Side-chain changes in a minibinder designed against Tissierella FliS

The target was the flagellar protein FliS from Tissierella, a member of the family of flagellin export chaperones. The site was a largely helical surface with nonpolar residues and charged ones nearby, and the binder was a 75-residue helical minibinder. All structures and binding outcomes here are computational estimates, and none was measured.

Target sequence, possibly a single domain: MECITLEKKVMSTNDWGLIALLHEGLMERFEESLQAIEEKNNDKLSILINNSRDILTELLVTFREKDELSTNLRSLYLYTNKLITEAQIKKDPTFFRKAIDVINPIYIGFKGLELKEEPNIVSGLTYGKGNLEEHNIKSGKIFQG

Starting binder sequence: MSEKEKKLEALFAQMEEVGDKLDDGEISSSEAIREAVDIFAKLRTFLIKNGGDDEEFEKAAEAFEAFIEKAAEEQ

In silico complex, binder last:
Amino acid sequence: MECITLEKKVMSTNDWGLIALLHEGLMERFEESLQAIEEKNNDKLSILINNSRDILTELLVTFREKDELSTNLRSLYLYTNKLITEAQIKKDPTFFRKAIDVINPIYIGFKGLELKEEPNIVSGLTYGKGNLEEHNIKSGKIFQG
Amino acid sequence: MSEKEKKLEALFAQMEEVGDKLDDGEISSSEAIREAVDIFAKLRTFLIKNGGDDEEFEKAAEAFEAFIEKAAEEQ
């Protein structure tokens, strides 16, 4: 159901859009964590925070290069990780709201880039005659700034 | 003006320059968005490291989000 919708989004976007989906998923987990705190459901909160840390780890790996943009983005993701730890320790949903405020503008930036580029699947159907120009799809051009 | 305020002012000026280049046709909307994301990441990181307050955080985010919305609309 919801998985089918996510699959459609992934199949219809480019690498910027895939990064934006990670940020969207992260913010959804933060909103669910807010609710878990209000419900005093610490088991649910722990699961959601673990899922959030997994997404943050994927973003840190995605932006592992030493260029200035990647370095600054990693600093923001590490700060976000600190905020959700504080939220859990203090049972204070305000820290999740702050985490969303850090992530949302970054999400908006990557959505803007998504709108300006072709979907990956269109690239994967490059006539069959050009054959596997796969390095354009896998390349670090998204991450080289 | 403090060193913090001078740096913030310089970063906001950089984003304004990107907007001017876009308006003048010197760069594409894709290039403008890429530059704006880079500048915003610097701005946010600087504020976190230098004790930025909630107002400074919000001002930076609002300016950036407005920029991206305009640039993404393909004027």
């Amino acid at each position: 159901m919801e998985c089918i919708t996510l699959e459609k989004k992934v199949m219809s976007t480019n690498d910027w859009g895939l990064i934006a989906l990670l940020h969207e998923g992260l913010m959804e987990r933060f909103e669910e964590s807010l609710q878990a705190i209000e419900e005093k459901n610490n088991d649910k909160l722990s699961i959601l925070i673990n899922n959030s840390r997994d997404i943050l780890t994927e973003l840190l790996v995605t932006f592992r290069e030493k260029d200035e943009l990647s370095t600054n983005l990693r600093s923001l993701y590490l700060y976000t990780n600190k905020l959700i730890t504080e939220a859990q320790i203090k049972k204070d949903p305000t820290f999740f709201r702050k985490a969303i405020d850090v992530i949302n503008p970054i999400y908006i930036g990557f959505k803007g880039l998504e709108l300006k580029e072709e979907p990956n699947i269109v690239s994967g159907l490059t006539y069959g005659k050009g054959n596997l120009e796969e390095h354009n799809i896998k390349s670090g051009k998204i991450f080289q700034g | 003006m403090s060193e913090k305020e001078k740096k913030l002012e310089a970063l906001f000026a950089q984003m304004e320059e990107v907007g001017d280049k876009l308006d003048d046709g010197e760069i594409s909307s894709s290039e403008a968005i890429r530059e704006a994301v880079d500048i915003f990441a610097k701005l946010r990181t600087f504020l976190i490291k230098n004790g930025g307050d909630d107002e400074e955080f919000e001002k930076a985010a609002e300016a950036f989000e407005a920029f991206i919305e305009k640039a993404a609309e393909e004027q």

The starting design, which was the first lead, met FliS through its second and third helices. Along helix 2, binder I33, R34, V37 and F40 lay against target P105, G109, G112 and L113, while binder R44, T45 and I48 reached target L76, N72 and Y79. Binder R34 and K42 formed salt bridges with target E117 and E68, respectively. From helix 3, binder F64, E65 and I68 covered target P105, I108 and G109. Target K116 was hydrogen bonded to binder S29 and to the backbone of binder A72. Every change below was made to the binder.

The first candidate, A71D, ranked far lower than the starting design. The alanine had only grazed target K116, whereas the aspartate formed a salt bridge with it. That contact did not explain the result, although burying a carboxylate even partly, or giving up a good helix former, can cost more than an ion pair returns.

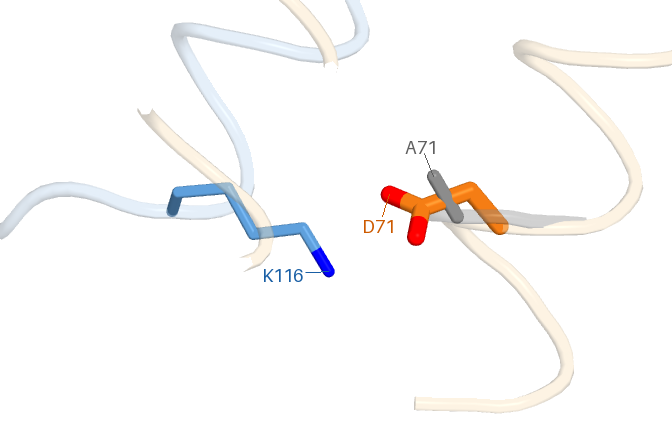
Binder change A71D beside target K116, with the old side chain in gray, the new one in orange and the target in blue. These views use one predicted model apiece and draw its polar contacts as dashes; the text goes by what most predictions agree on, which may be fewer bonds.

R34K/K49E ranked about level with the starting design and was not kept. At binder position 34, lysine retained the contact with target L113 and reached W16, but gave up the salt bridge to E117. Binder K49 had brushed target S75, and glutamate there found no steady partner. Elsewhere, binder A41 and R44 gained packing against target N72 and V102, while binder T45 lost its hydrogen bond to the N72 backbone. The gains and losses may have cancelled.

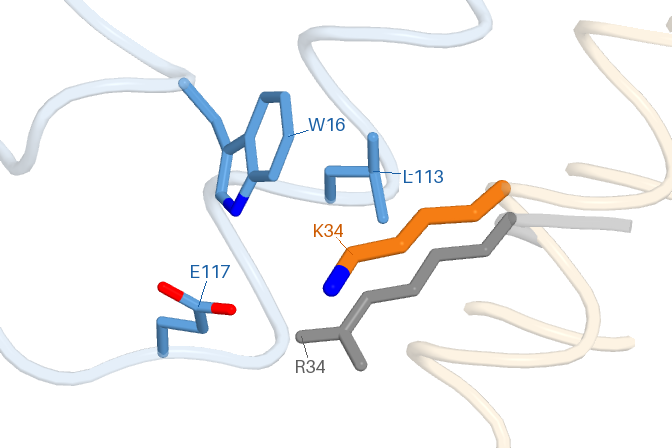
Binder change R34K with target W16, L113 and E117.

With I33W/F64I, the modelled interface deteriorated sharply. Binder I33 had rested on target G112 and L113, and binder F64 on target P105 and G109, but the candidate could not be placed reliably on FliS. Tryptophan may have been too large for a spot so close to the target backbone, though its effect could not be separated from the loss of the phenylalanine ring.

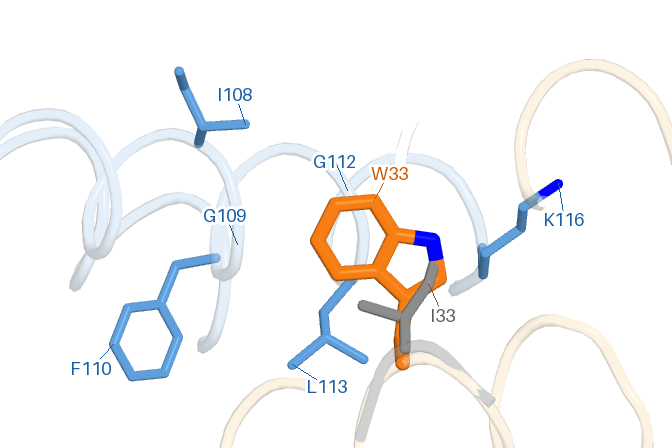
Binder change I33W, laid onto the earlier design's pose, with target I108, G109, F110, G112, L113 and K116.

S29L/K49N was a much poorer predicted binder than the starting design. It replaced the serine that hydrogen bonded to target K116 and the lysine that skirted target S75. No dependable binding arrangement emerged, so the contacts could not show which change was responsible.

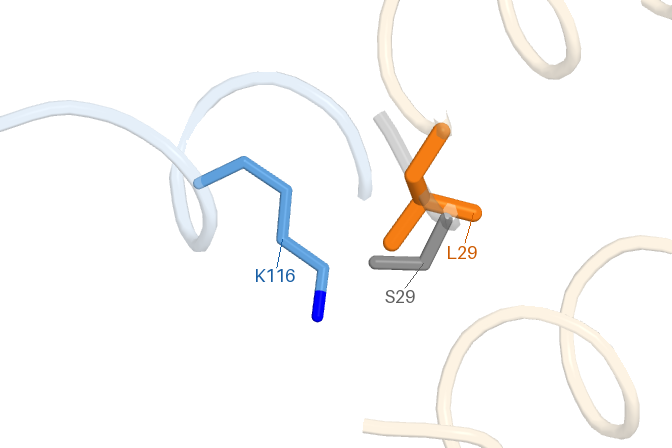
Binder change S29L next to target K116.

The candidate F64L/A72Y was predicted to bind far more weakly. It removed the ring lying over target P105 and G109 and added a bulky one where the binder backbone met target K116. Its position on the target was uncertain, and either change, or both, could have disturbed the seating of helix 3.

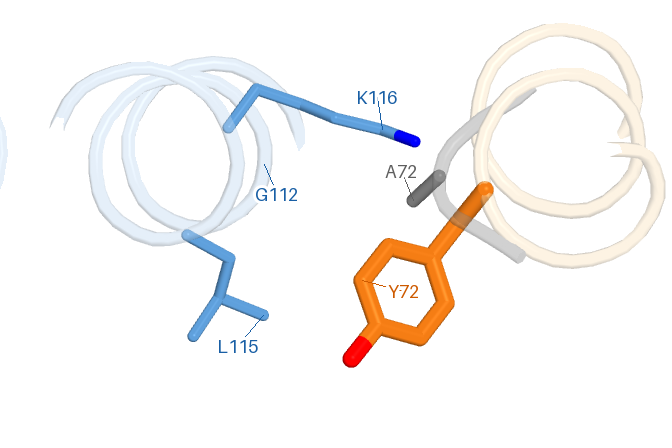
Binder change A72Y with target G112, L115 and K116.

R34Y ranked far higher than the starting design and became the current lead. Arginine had touched target L113 and paired with E117. Tyrosine lost that salt bridge but packed against target W16 and L69 as well as L113. A broad, rigid aromatic ring probably covered this hydrophobic cluster better than a flexible charged chain could. Lysine had also reached W16, in a paired candidate with no net gain, which suggested that reaching it was not enough.

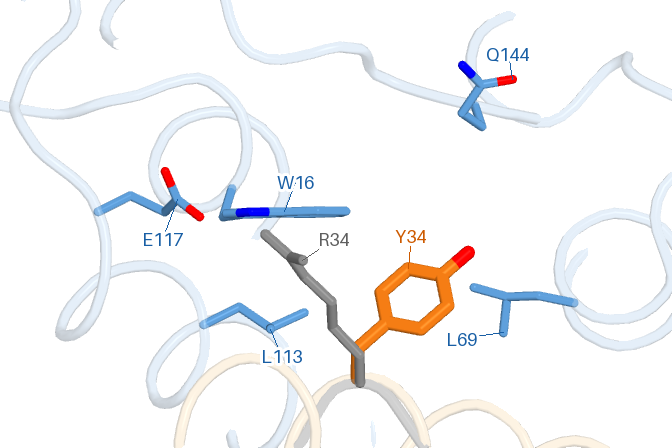
Binder change R34Y among target W16, L69, L113, E117 and Q144.

Adding A41R/F64Q to the current lead gave a far poorer predicted binder, with no trustworthy placement on the target. Binder A41 had sat loosely against target L69, N72, L73 and L76, a mostly nonpolar recess likely to be inhospitable to a long, charged arginine. Glutamine also put a polar group where phenylalanine had covered target P105 and G109, so neither change could be blamed alone.

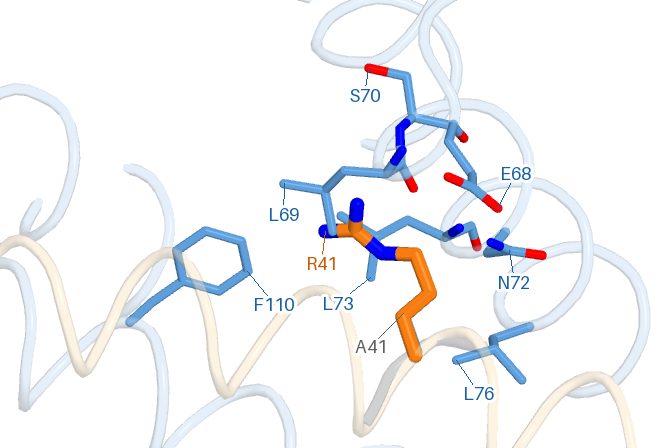
Binder change A41R, laid onto the earlier design's pose, with target E68, L69, S70, N72, L73, L76 and F110.

A41T left the ranking essentially unchanged and was not carried forward. Threonine turned the glancing contacts of alanine into packing against target L69, L73 and L76, while binder D38 lost its contact with L69. The recess apparently had room for a slightly larger residue, but filling it brought no predicted advantage.

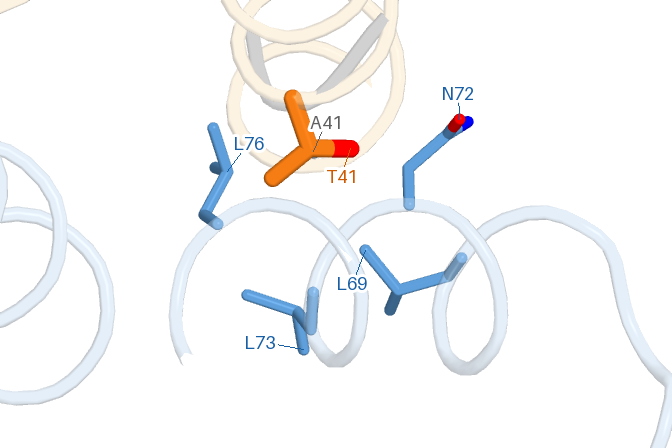
Binder change A41T facing target L69, N72, L73 and L76.

On its own, A72Y ranked lower than the current lead. The tyrosine lay against target L115, but the backbone hydrogen bond from this position to target K116 disappeared, as did the packing of binder S30 against that lysine. Accommodating the ring may have shifted the end of helix 3, at a cost that the new nonpolar contact did not cover.

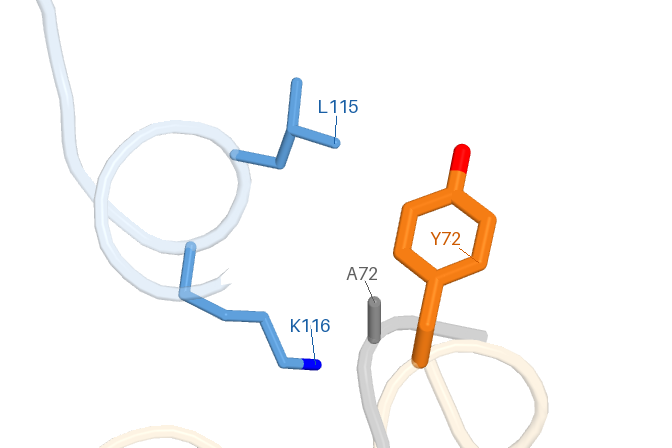
Binder change A72Y beside target L115 and K116.

The modelled interface improved with V37I/T45V, and both changes joined R34Y in the current lead. Binder V37 had packed only against target G109, whereas isoleucine, longer by one carbon, also reached F110 and L113. At binder position 45, valine gave up the hydrogen bond to the target N72 backbone but stayed against N72 and gained L76. Each change plausibly extended the nonpolar contact without much added bulk, though their separate contributions were not tested.

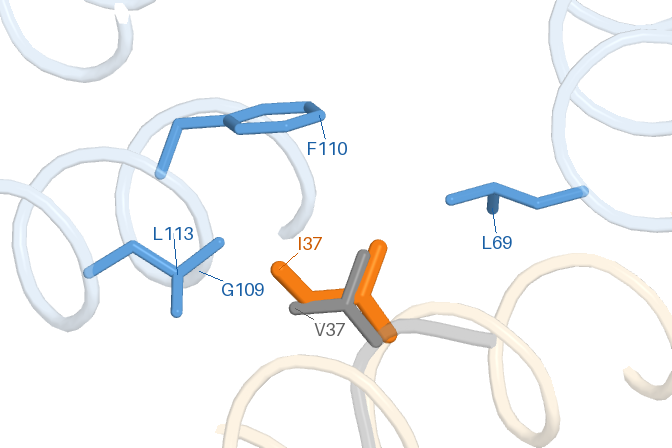
Binder change V37I with target L69, G109, F110 and L113.

A61T made no appreciable difference to predicted binding, and the lead stood. Alanine had been almost out of reach of target P105, and threonine packed against it. Binder F40, F64 and E65 already contacted this proline, so there may have been little left to gain.

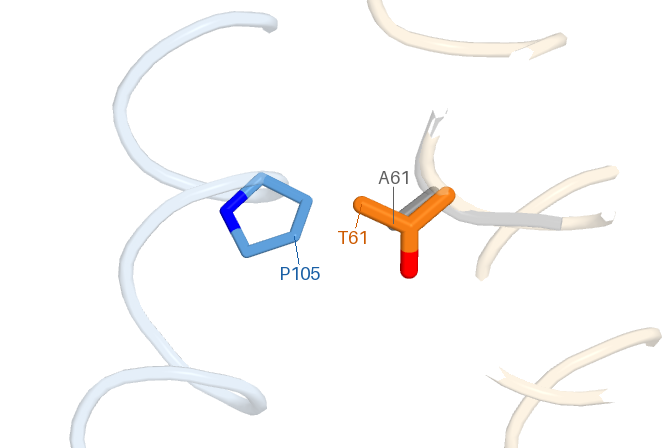
Binder change A61T near target P105.

The single change I33F was predicted to bind much more weakly than the current lead. Phenylalanine touched the same target residues as isoleucine, namely G112, L113 and K116, and the losses appeared elsewhere. Binder I68 came away from target G109, and the backbones of binder A72 and E74 no longer hydrogen bonded to K116. Because glycine lets a partner helix approach closely, a larger side chain over G112 may have acted as a wedge. The earlier candidate carrying I33W fitted this reading.

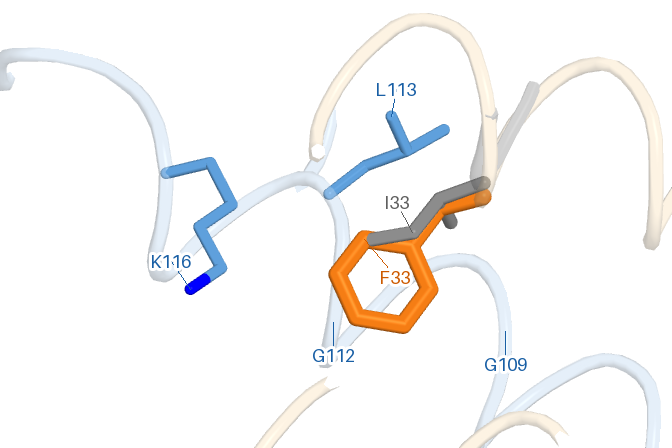
Binder change I33F with target G109, G112, L113 and K116.

R44M/F64H ranked alongside the current lead and was not adopted. Methionine kept the contact with target L76 and exchanged a hydrogen bond to the D101 backbone for packing against V102. Histidine stayed on target P105 and hydrogen bonded to its backbone but lost G109, while binder F40 gained target I106. A flat ring may be what suits binder position 64, since the candidates with isoleucine, leucine or glutamine there had all ranked far lower. However, every one of these variants included a second change.

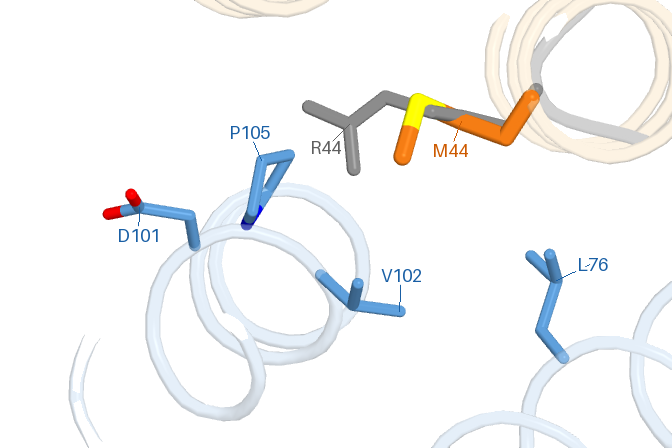
Binder change R44M with target L76, D101, V102 and P105.

Predicted binding held steady with S29A, which was not retained. Alanine could not hydrogen bond to target K116 as serine had, but it still packed against the lysine. The bond therefore seemed dispensable in this lead, and the earlier result for S29L/K49N more likely reflected the bulk of leucine or the accompanying change.

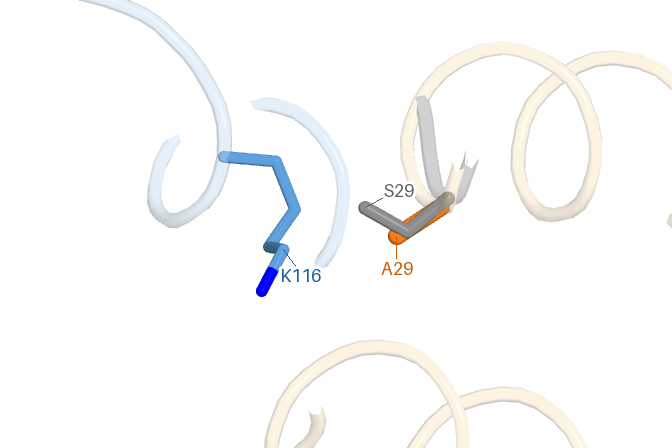
Binder change S29A beside target K116.

A41T, this time made in the lead carrying I37 and V45, again ranked about the same and was left out. Threonine settled more closely than alanine against target L69, L73 and L76, but binder I37 lost target F110 and binder D38 lost target L69. In both backgrounds, contact gained at this position appeared to come at the expense of its neighbours.

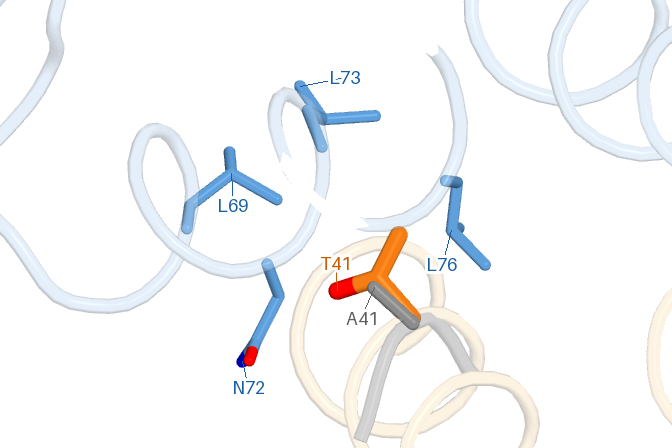
Binder change A41T with target L69, N72, L73 and L76.

With I68V/E74A, the modelled interface neither improved nor deteriorated appreciably, and the lead was unchanged. Valine preserved the packing against target I108 and G109. Alanine preserved the hydrogen bond to target K116, which came from the binder backbone and so did not need the glutamate side chain. Binder S29 lost its own hydrogen bond to K116, again without evident penalty.

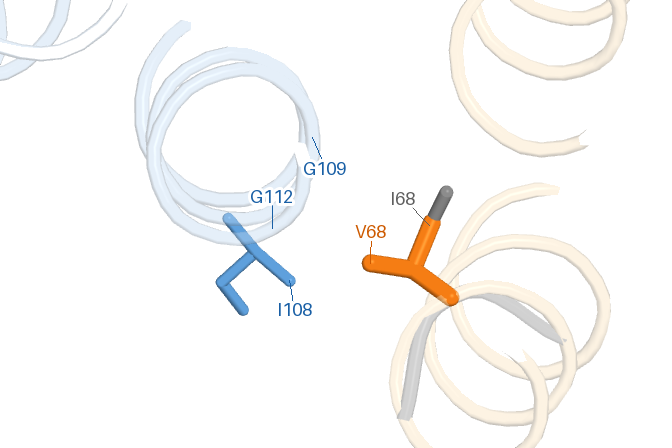
Binder change I68V with target I108, G109 and G112.

When A71D was made in the current lead, the candidate ranked lower and was not kept. As before, a marginal contact with target K116 became a salt bridge, but here the backbone hydrogen bonds from binder A72 and E74 to K116 were lost. Aspartate may have competed for the lysine. No such loss had accompanied its larger penalty in the starting design, however, so a general cost of placing a carboxylate here fitted both results better.

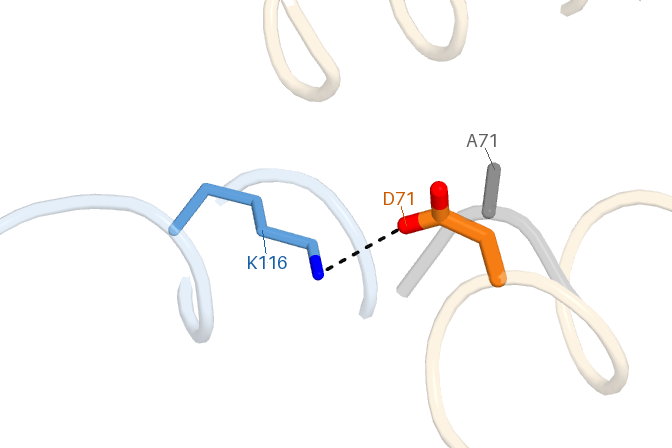
Binder change A71D next to target K116.

The best design overall was R34Y/V37I/T45V, which ranked far higher than the starting design and had a confidently predicted interface.

Final binder sequence: MSEKEKKLEALFAQMEEVGDKLDDGEISSSEAIYEAIDIFAKLRVFLIKNGGDDEEFEKAAEAFEAFIEKAAEEQ

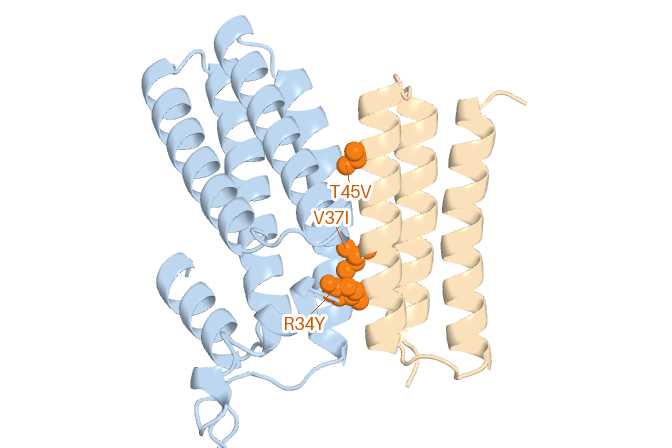
The whole final complex, with FliS in pale blue, the binder in pale orange and the side chains changed by R34Y/V37I/T45V as orange spheres.

Taken together, the predictions favored a closely fitted nonpolar face on binder helix 2. The clearest preference was for tyrosine at position 34, against target W16, L69 and L113, even at the price of a salt bridge. Isoleucine at 37 and valine at 45 were favored as a pair, the first facing target G109, F110 and L113 and the second N72 and L76. Binder I33, F40, F64, E65 and I68 completed the cover of the target helix from P105 to K116, while binder K42, R44 and I48 met target E68, L76 and Y79. Small residues suited binder positions 29, 41 and 61, valine was tolerated at 68, and a ring appeared safest at 64, although those last two inferences rested on paired changes.

The predictions disfavored aromatic bulk at binder positions 33 and 72 and aspartate at 71, with less certain evidence against leucine at 29 and arginine at 41. Around target G112 and K116, they favored compact binder side chains that left the backbone at the end of helix 3 free to hydrogen bond to the lysine.